# A helical minibinder against an archaeal fumarate hydratase

A loop proline offers its rigid, nonpolar ring to the binder at this site on fumarate hydratase from unclassified Candidatus Bathyarchaeota. All structures here are predictions, and every verdict on binding is computed from them, not measured.

Target sequence: MEFELKTPVKEVSKLKAGDVVYLTGLVATMRDRATRKLIELAKGGLKPPMDLAGIPVFHCGPVVRRIESTWVVEAMGPTTSARMEPLLEDFLKFSGVKLIIGKGGFSGASTRLFKTHEVVYCALPGGVSAILSKAVKRVCSVYWLELGLPEAVWILEVDRLGPMVVAIDCHGVNIYSEVRREALRKLRGCR

Starting binder: DLEEIFEKLYELLKKGGEDDADEFEKFFNSLSKKDRQQFLLFYVKKEVEEELRRRRRRRRRRR

This is the structural model for those sequences.
């Protein structure tokens, strides 16, 4: 099925693995350092400066340029989500995020977290960077610039960001696990 | 044939230039909704297979 979703995304139970998604509204970029900082603040009893509840998080370090008093996204594409896998459980506990965008997915061991927290993971092809940049209407705000430009949290307004596919749903399906098992079965069982 | 179309779309993504992205968008949007879904699933499969090949190459190299 194909869905056009508007942010905030408050529930994702209607989405199933294999569904195609486009997003319109606010999206936050986060990668390694920002994810760790959010968790560290939450564990210390502090609130981050941004509210991510229902805001899709894009595992992405965008290339940005400052032009006068504004920011422009020059390029963006997904980064590998697996690097954030050690942080995933805590991130889901503290952020209120319902939809994560990236590439490469997560291991089968993490599939239960998506079910428990009722969250989906969407795979976004990395080679469409120019198309993805055109989906960005404006940069609404930025947080944690001290982490470095690609590691900062960029709040972006997007129009039909996609195409992306639900690769891990909240019903226990992880397409990455299924494909890995099939590939490994062929290697173990074939001549 | 559909697999040949998917391989072409995948190669356009791998090249990643602005003209390649425009061509990808044109061909992808000409597909039915079912075939768009099938291409994105094909893409995920190709990513996994490439990662597994890279892991096997690293294991076969000396330290």
């Amino acid at each position: 099925m194909e869905f056009e979703l508007k942010t905030p995304v408050k529930e994702v139970s209607k989405l199933k693995a294999g569904d195609v998604v486009y997003l319109t509204g606010l999206v936050a970029t986060m990668r390694d350092r920002a994810t760790r900082k959010l968790i560290e603040l939450a564990k210390g009893g502090l609130k981050p400066p941004m509210d991510l509840a229902g805001i899709p998080v894009f595992h992405c370090g965008p290339v940005v340029r400052r032009i006068e008093s504004t920011w422009v996204v020059e390029a963006m594409g997904p980064t590998t989500s697996a690097r954030m896998e050690p942080l995933l459980e805590d991130f889901l506990k503290f952020s209120g995020v319902k939809l994560i965008i990236g590439k490469g997915g997560f291991s089968g061991a993490s599939t239960r977290l998506f079910k428990t927290h009722e969250v989906v993971y969407c795979a976004l092809p990395g080679g469409v960077s120019a198309i993805l940049s055109k989906a960005v209407k404006r940069v609404c705000s930025v947080y944690w610039l001290e982490l470095g430009l690609p590691e900062a949290v960029w709040i972006l307004e997007v129009d039909r960001l996609g195409p992306m596919v639900v690769a891990i749903d909240c019903h226990g399906v992880n397409i990455y696990s299924e494909v890995r098992r099939e590939a490994l079965r062929k290697l173990r069982g074939c001549r | 044939d559909l697999e040949e179309i998917f391989e072409k779309l995948y190669e356009l993504l791998k090249k990643g230039g602005e003209d390649d992205a425009d061509e990808f968008e044109k061909f992808f949007n000409s597909l039915s909704k079912k075939d768009r879904q099938q291409f994105l699933l094909f893409y995920v499969k190709k990513e996994v297979e490439e990662e597994l090949r890279r892991r096997r190459r690293r294991r076969r190299r000396r330290r």

That proline, P125, meets the binder's first and third helices. Residues numbered above 63 are the target's, and the rest are the binder's unless marked otherwise. Each trial alters the template, meaning the best design so far, and its substitutions carry forward only where stated.

## The third helix and the target's strands

Trial 1 makes Q37Y+L40I. Q37 hydrogen-bonds to the backbone of target G18 and touches target V20, while L40 lies against target V20, P125, P163 and V165. The variant ranks far lower than the template. Y37 touches target G18 without the hydrogen bond, and I40 keeps only V165. Either loss could be responsible.

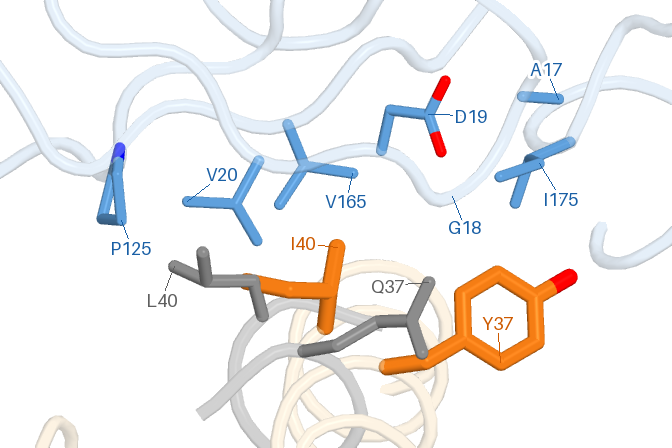
Q37Y+L40I near target G18, V20 and V165, with old side chains gray, new ones orange and target residues blue. In every panel, a dashed line is a polar contact in that particular model; the text follows the consensus of the predictions, so the two can differ.

Trial 2 tries L13I+G16P+Q37M. L13 contacts P125, G127 and V128, G16 grazes G127, and Q37 bonds to target G18. This design is predicted to bind worse. I13 keeps the same partners and P16 rests on G127, but M37 loses the hydrogen bond and target V20. The missing glutamine amide is a plausible cause.

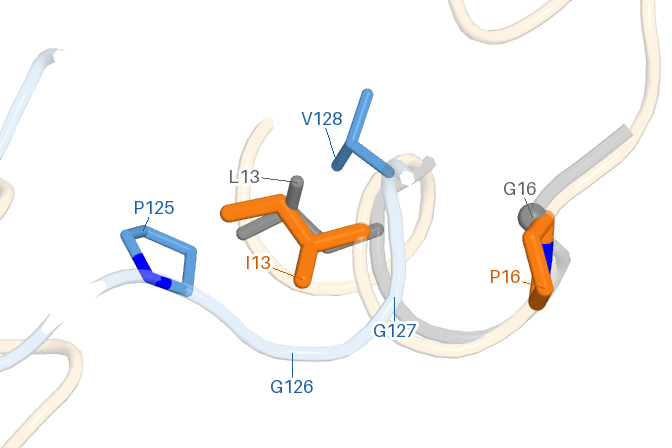
L13I+G16P beside the target segment from P125 to V128.

Trial 3 pairs E25Y+Y43W. E25, on the second helix, touches I131, while Y43 lies on P125 and hydrogen-bonds to the G126 backbone. The pair scores above the template and replaces it. Y25 covers V128, I131 and P163 and bonds to the G162 backbone. W43 gives up the G126 bond but spreads across A123, L124 and P125. Larger aromatic surfaces probably suit this nonpolar patch, though neither substitution is tested alone.

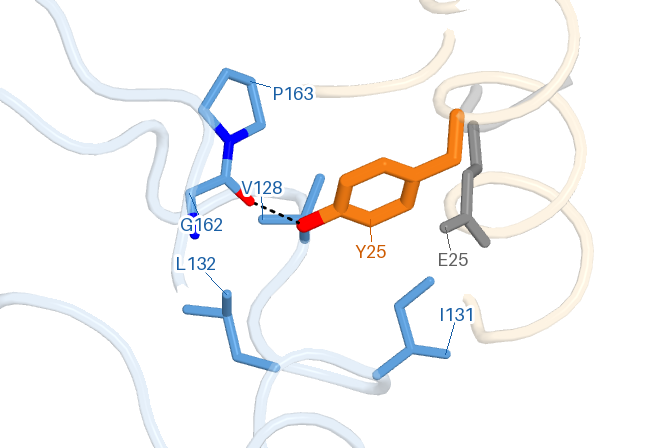
E25Y among target V128, I131, G162 and P163.

Trial 4 introduces K33R+Q37W+V48I. K33 touches target E2, Q37 bonds to target G18, and V48 meets Y176, V179 and R180. The set is expected to reduce affinity sharply. The binder shifts, R33 only brushes target M1, W37 lacks the backbone bond, and I48 loses Y176. Added bulk may be displacing the third helix.

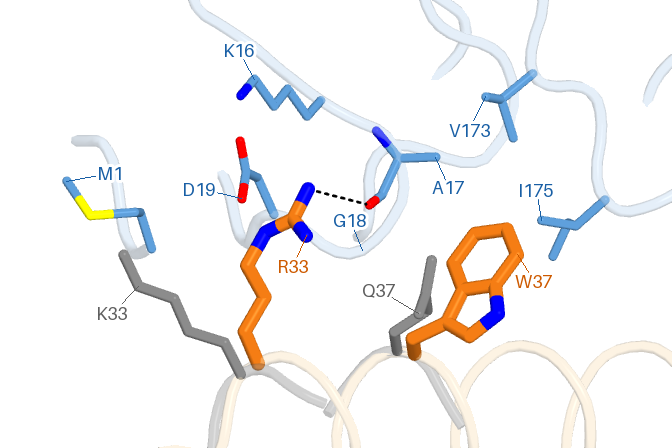
K33R+Q37W near target M1 and G18, with the old binder laid onto the new pose.

## The nonpolar patch around P163 and V165

Trial 5 makes L40M+R56E. L40 now touches target V20, P163 and V165, and R56 reaches L187. The variant ranks about level with the template, which stays. M40 adds P125 and M164, while E56 has no lasting contact. The changes may each matter little, or they may cancel.

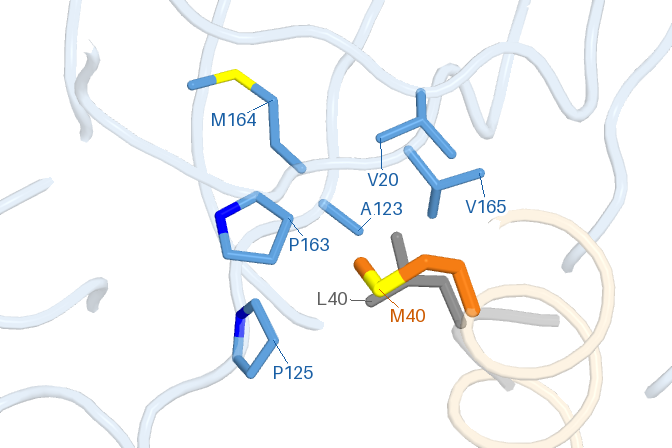
L40M among target P125, P163, M164 and V165.

Trial 6 combines F24R+L40I+V44I. F24 rests on V128, L40 on the patch around V165, and V44 on Y176. The design scores far below the template. In a shifted pose, I40 meets P125, P163, M164 and V165, and I44 adds A123, but R24 merely skims I131. Replacing a nonpolar ring with a charge may be costly, as may isoleucine's shape at position 40.

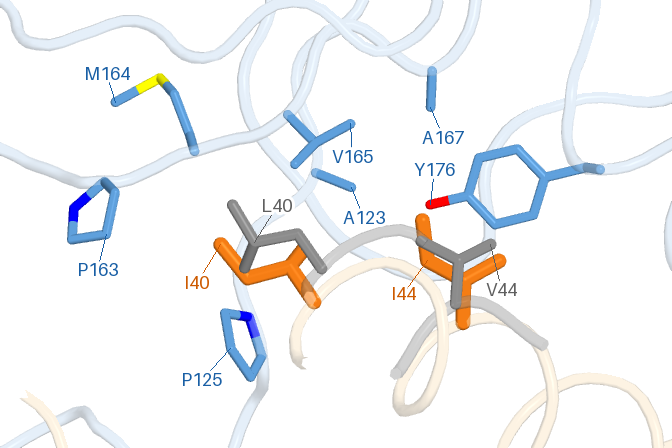
L40I+V44I near target A123, P163, V165 and Y176.

Trial 7 tests L40V+L41T. L40 sits against target V20, P163 and V165, while L41 lightly touches target G18, V165 and I175. The pair is predicted to bind much worse. V40 loses P163, and T41 holds no steady contact. Both new side chains are shorter and branch next to the backbone, which may loosen the packing and weaken the helix.

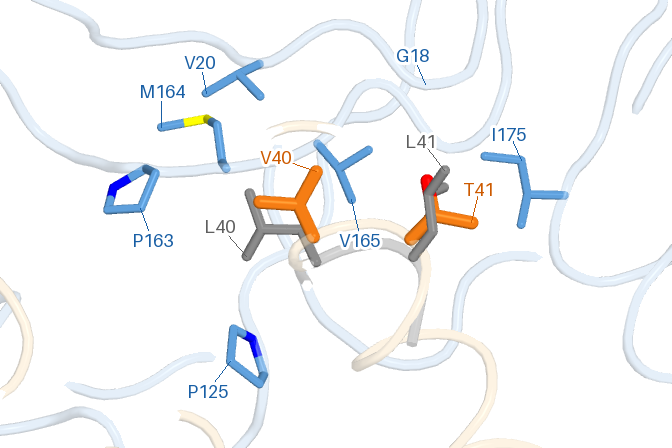
L40V+L41T near target V20, P163, V165 and I175.

Trial 8 makes L13H+R36W+W43F. L13 touches P125 and G127, R36 forms a salt bridge with target E2, and W43 spans A123 to P125. The result ranks far lower. H13 bonds to the G126 backbone but leaves P125, W36 trades the salt bridge for target Y22 and P163, and F43 keeps only P125. The new contacts apparently cannot repay the lost charge pair and nonpolar cover.

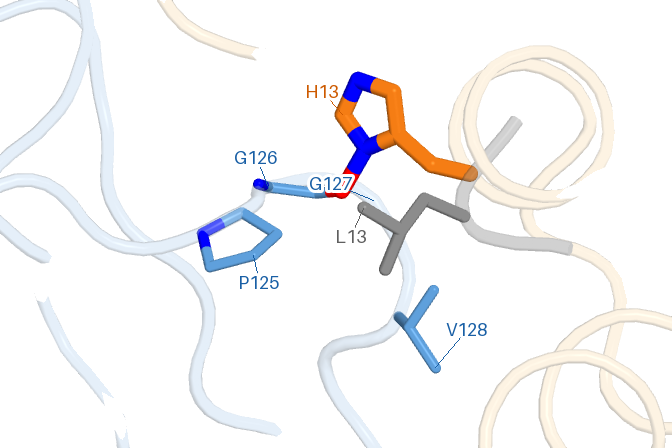
L13H beside target P125, G126 and G127.

Trial 9 tries L40M+V44E, where L40 lies on the V165 patch and V44 against Y176. These substitutions are expected to reduce affinity greatly. M40 makes the same contacts as in the neutral trial 5, which points to E44. Although the glutamate hydrogen-bonds to Y176, taking its charge out of water into nonpolar surroundings probably costs more than the bond returns.

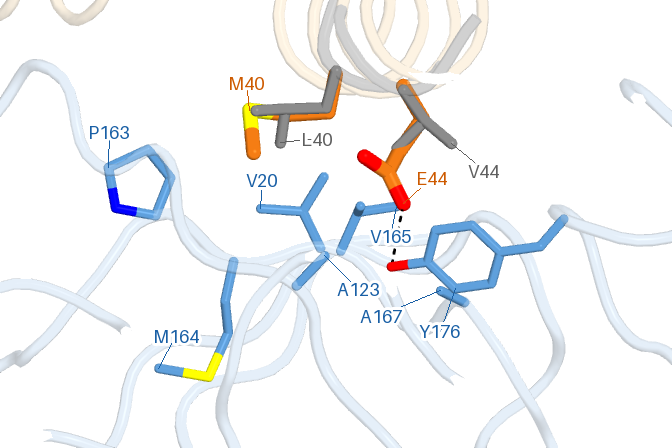
L40M+V44E near target P163, V165, A167 and Y176.

Trial 10 introduces Q37V+L41I+W43F. Q37 bonds to target G18, L41 makes only glancing contacts, and W43 covers A123 to P125. The variant scores far below the template. V37 retains only target V20, I41 stays marginal, and F43 again reaches only P125. The lost backbone bond and the smaller ring are both likely contributors.

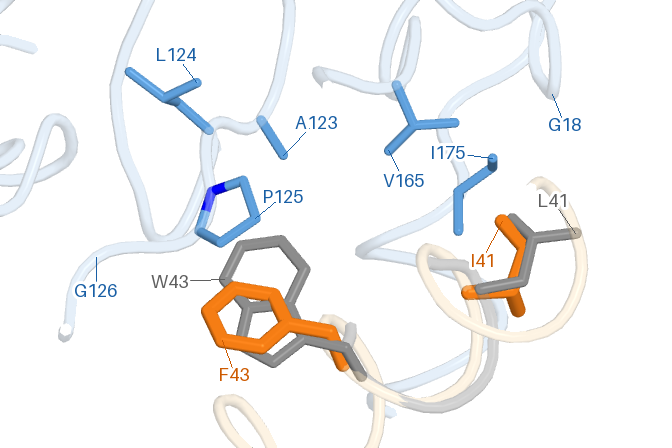
L41I+W43F near target A123, P125, V165 and I175.

## The second helix and the surface around I131

Trial 11 makes A21W+D22Y+F24I. A21 touches I131, D22 grazes I131 and K134, and F24 rests on V128. The design is predicted to bind far worse. W21 reaches I131 and K134, but Y22 and I24 have no stable partners, and E18 loses its I131 contact and K134 salt bridge. The tryptophan may crowd this edge, while losing F24 removes nonpolar contact.

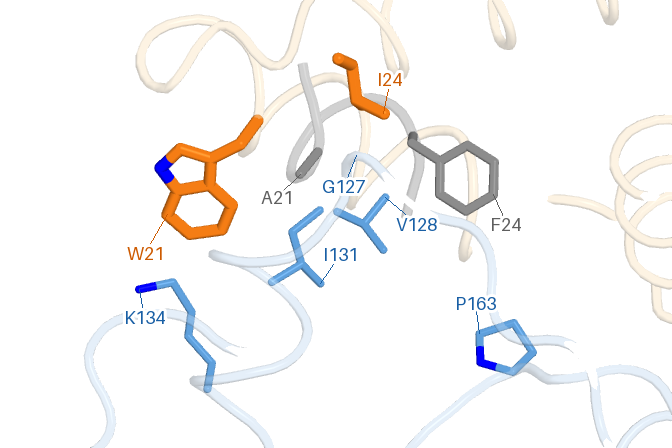
A21W+F24I near target V128, I131 and K134.

Trial 12 combines D22R+L40M+V44I. D22 skims I131 and K134, L40 meets target V20, P163 and V165, and V44 touches Y176. The combination ranks higher and becomes the template. R22 lies on I131, despite the like charge of nearby K134. M40 exchanges target V20 for P125 and M164, and I44 adds V165 and I175. Fuller nonpolar packing is the likely gain. L40M brings no net benefit in trial 5 and V44I belongs to a losing set in trial 6, so context may matter.

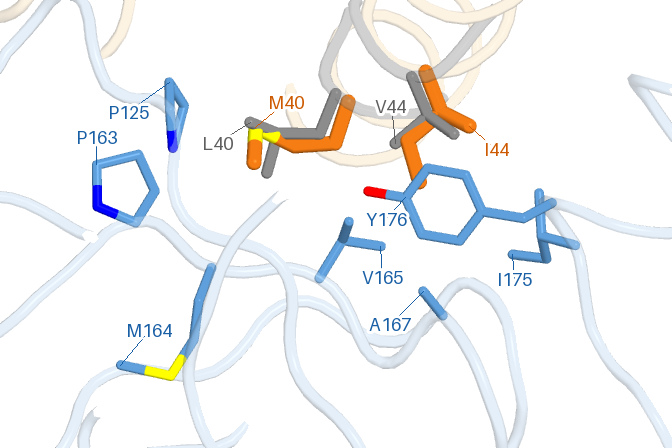
L40M+V44I among target P125, M164, V165, I175 and Y176.

Trial 13 swaps charges with E18R+R22E. Both old residues touch I131, and R22 is close to K134. Predicted binding is essentially unchanged, and the template stays. Both new residues keep I131, and E22 gains a salt bridge with K134. Such a pair probably adds little where water can compete for the charges.

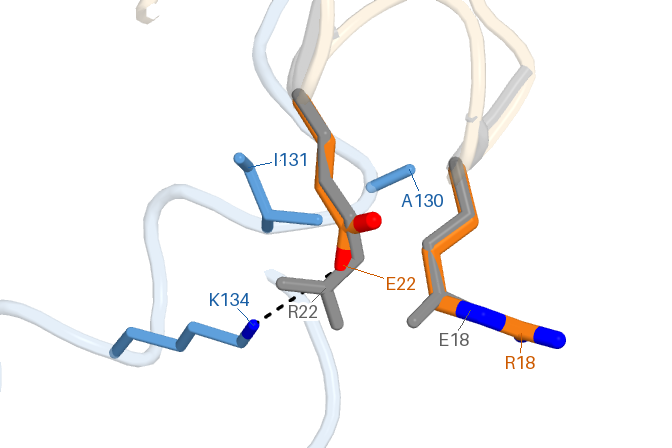
E18R+R22E beside target A130, I131 and K134.

## The binder's loop and the length of its third helix

Trial 14 tests G17S+R53F+R61Y. G17, in the loop, brushes A130, while R53 and R61 have no lasting target contact. The variant scores about even with the template. S17 still only brushes A130, and neither aromatic ring finds a partner, which likely explains the indifference.

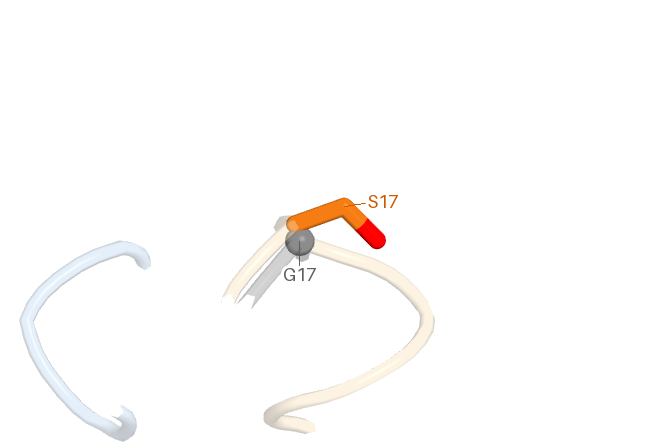
G17S, with no target residue close enough to be drawn.

Trial 15 makes E18I+W43L+I44F. E18 touches I131, W43 spans A123 to P125, and I44 meets V165, I175 and Y176. The set is expected to reduce affinity markedly. I18 only grazes A130, and L43 keeps just P125, although F44 adds A123 and A167. As in trials 8 and 10, shrinking residue 43 uncovers A123 and L124 from that side, a probable part of the loss.

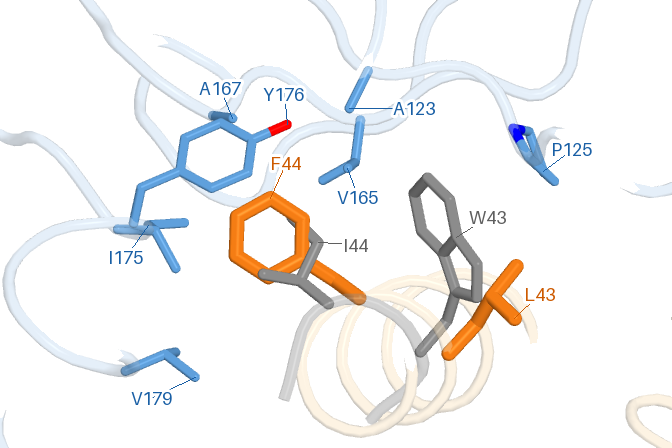
W43L+I44F near target A123, P125, A167 and Y176.

Trial 16 tries F24L+M40Q+R56F. F24 rests on V128 and P163, M40 touches P125 and P163 to V165, and R56 skims L187. The design ranks far lower. L24 loses steady contact, Q40 bonds to the P163 backbone but leaves P125, and F56 settles on L184 and L187. The gains seem too small to offset a missing ring and a polar amide in the nonpolar patch.

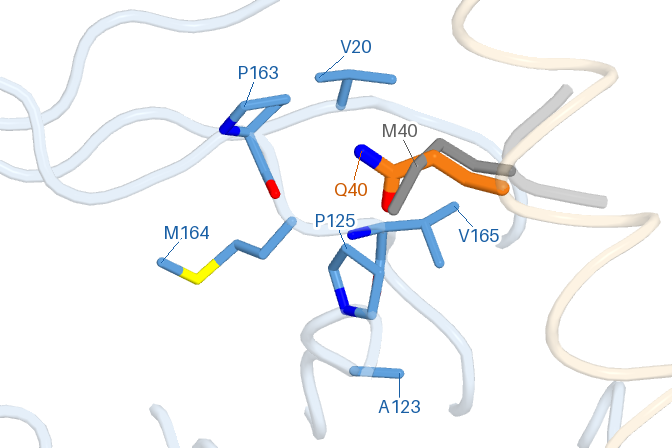
M40Q among target P125, P163, M164 and V165.

Trial 17 introduces G17S+R57G+R61Y. G17 lightly touches A130, and neither arginine engages the target steadily. Affinity is expected to stay much the same. The new residues leave the contacts as they are, suggesting that these positions contribute little to the interface.

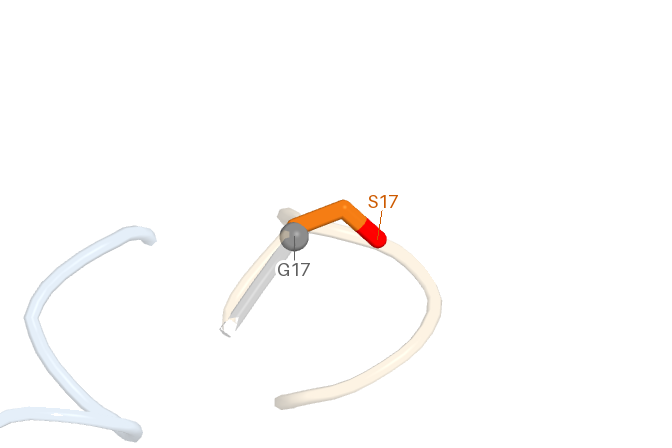
The G17S substitution, with no target residue near enough to appear.

Trial 18 combines Y25N+I44F+K45I. Y25 covers V128, I131 and P163 and bonds to G162, I44 meets V165, I175 and Y176, and K45 touches V179 near the like-charged K186. The variant is predicted to bind worse. N25 keeps only I131, F44 loses V165 while gaining A123, A167 and V179, and I45 retains V179. Losing the tyrosine's ring and hydrogen bond is a plausible cause, though F44 may also fit poorly.

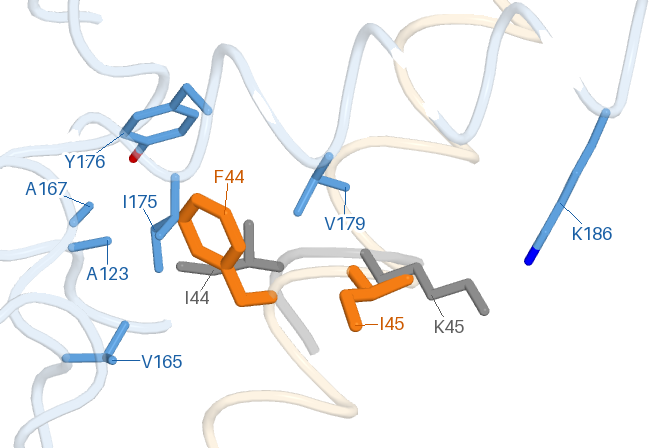
I44F+K45I near target A167, Y176, V179 and K186.

## The interface as a whole

The best design comes from trial 12 and carries D22R+E25Y+L40M+Y43W+V44I. It is predicted to bind better than the start, and its interface is modelled with confidence.

Final binder: DLEEIFEKLYELLKKGGEDDAREFYKFFNSLSKKDRQQFMLFWIKKEVEEELRRRRRRRRRRR

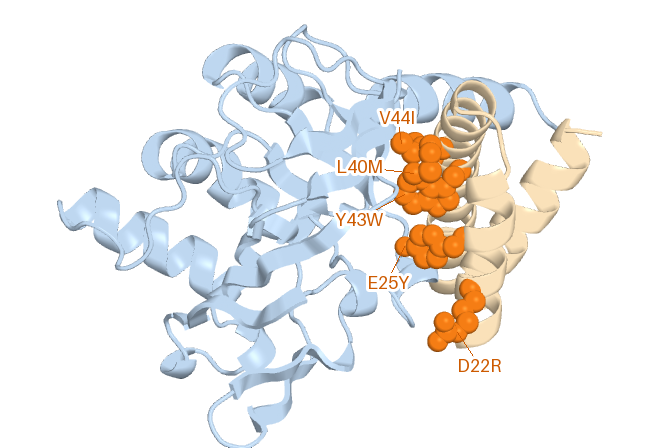
The final complex, with the target pale blue, the binder pale orange and side chains that differ from the start as orange spheres.

Because every trial changes several residues, the preferences at single positions are inferences. The predictions favor broad aromatic cover: tryptophan at binder position 43 over A123 to P125, with phenylalanine at 24 and tyrosine at 25 over V128 and P163. They favor methionine or leucine at 40 and isoleucine or valine at 44, facing the nonpolar surface formed by P163, V165 and Y176. The favored polar contacts are Q37 to the backbone of target G18, Y25 to the G162 backbone and, on thinner evidence, R36 to target E2.

Positions 17, 53, 57 and 61 tolerate the changes tried, as do 18 and 22 when their charges are swapped. The predictions disfavor designs that replace Q37 or F24, shrink Y25 or W43, put isoleucine, valine or glutamine at 40, or place glutamate or phenylalanine at 44. Overall, they favor keeping the nonpolar center covered over adding polar groups within it or contacts at its rim.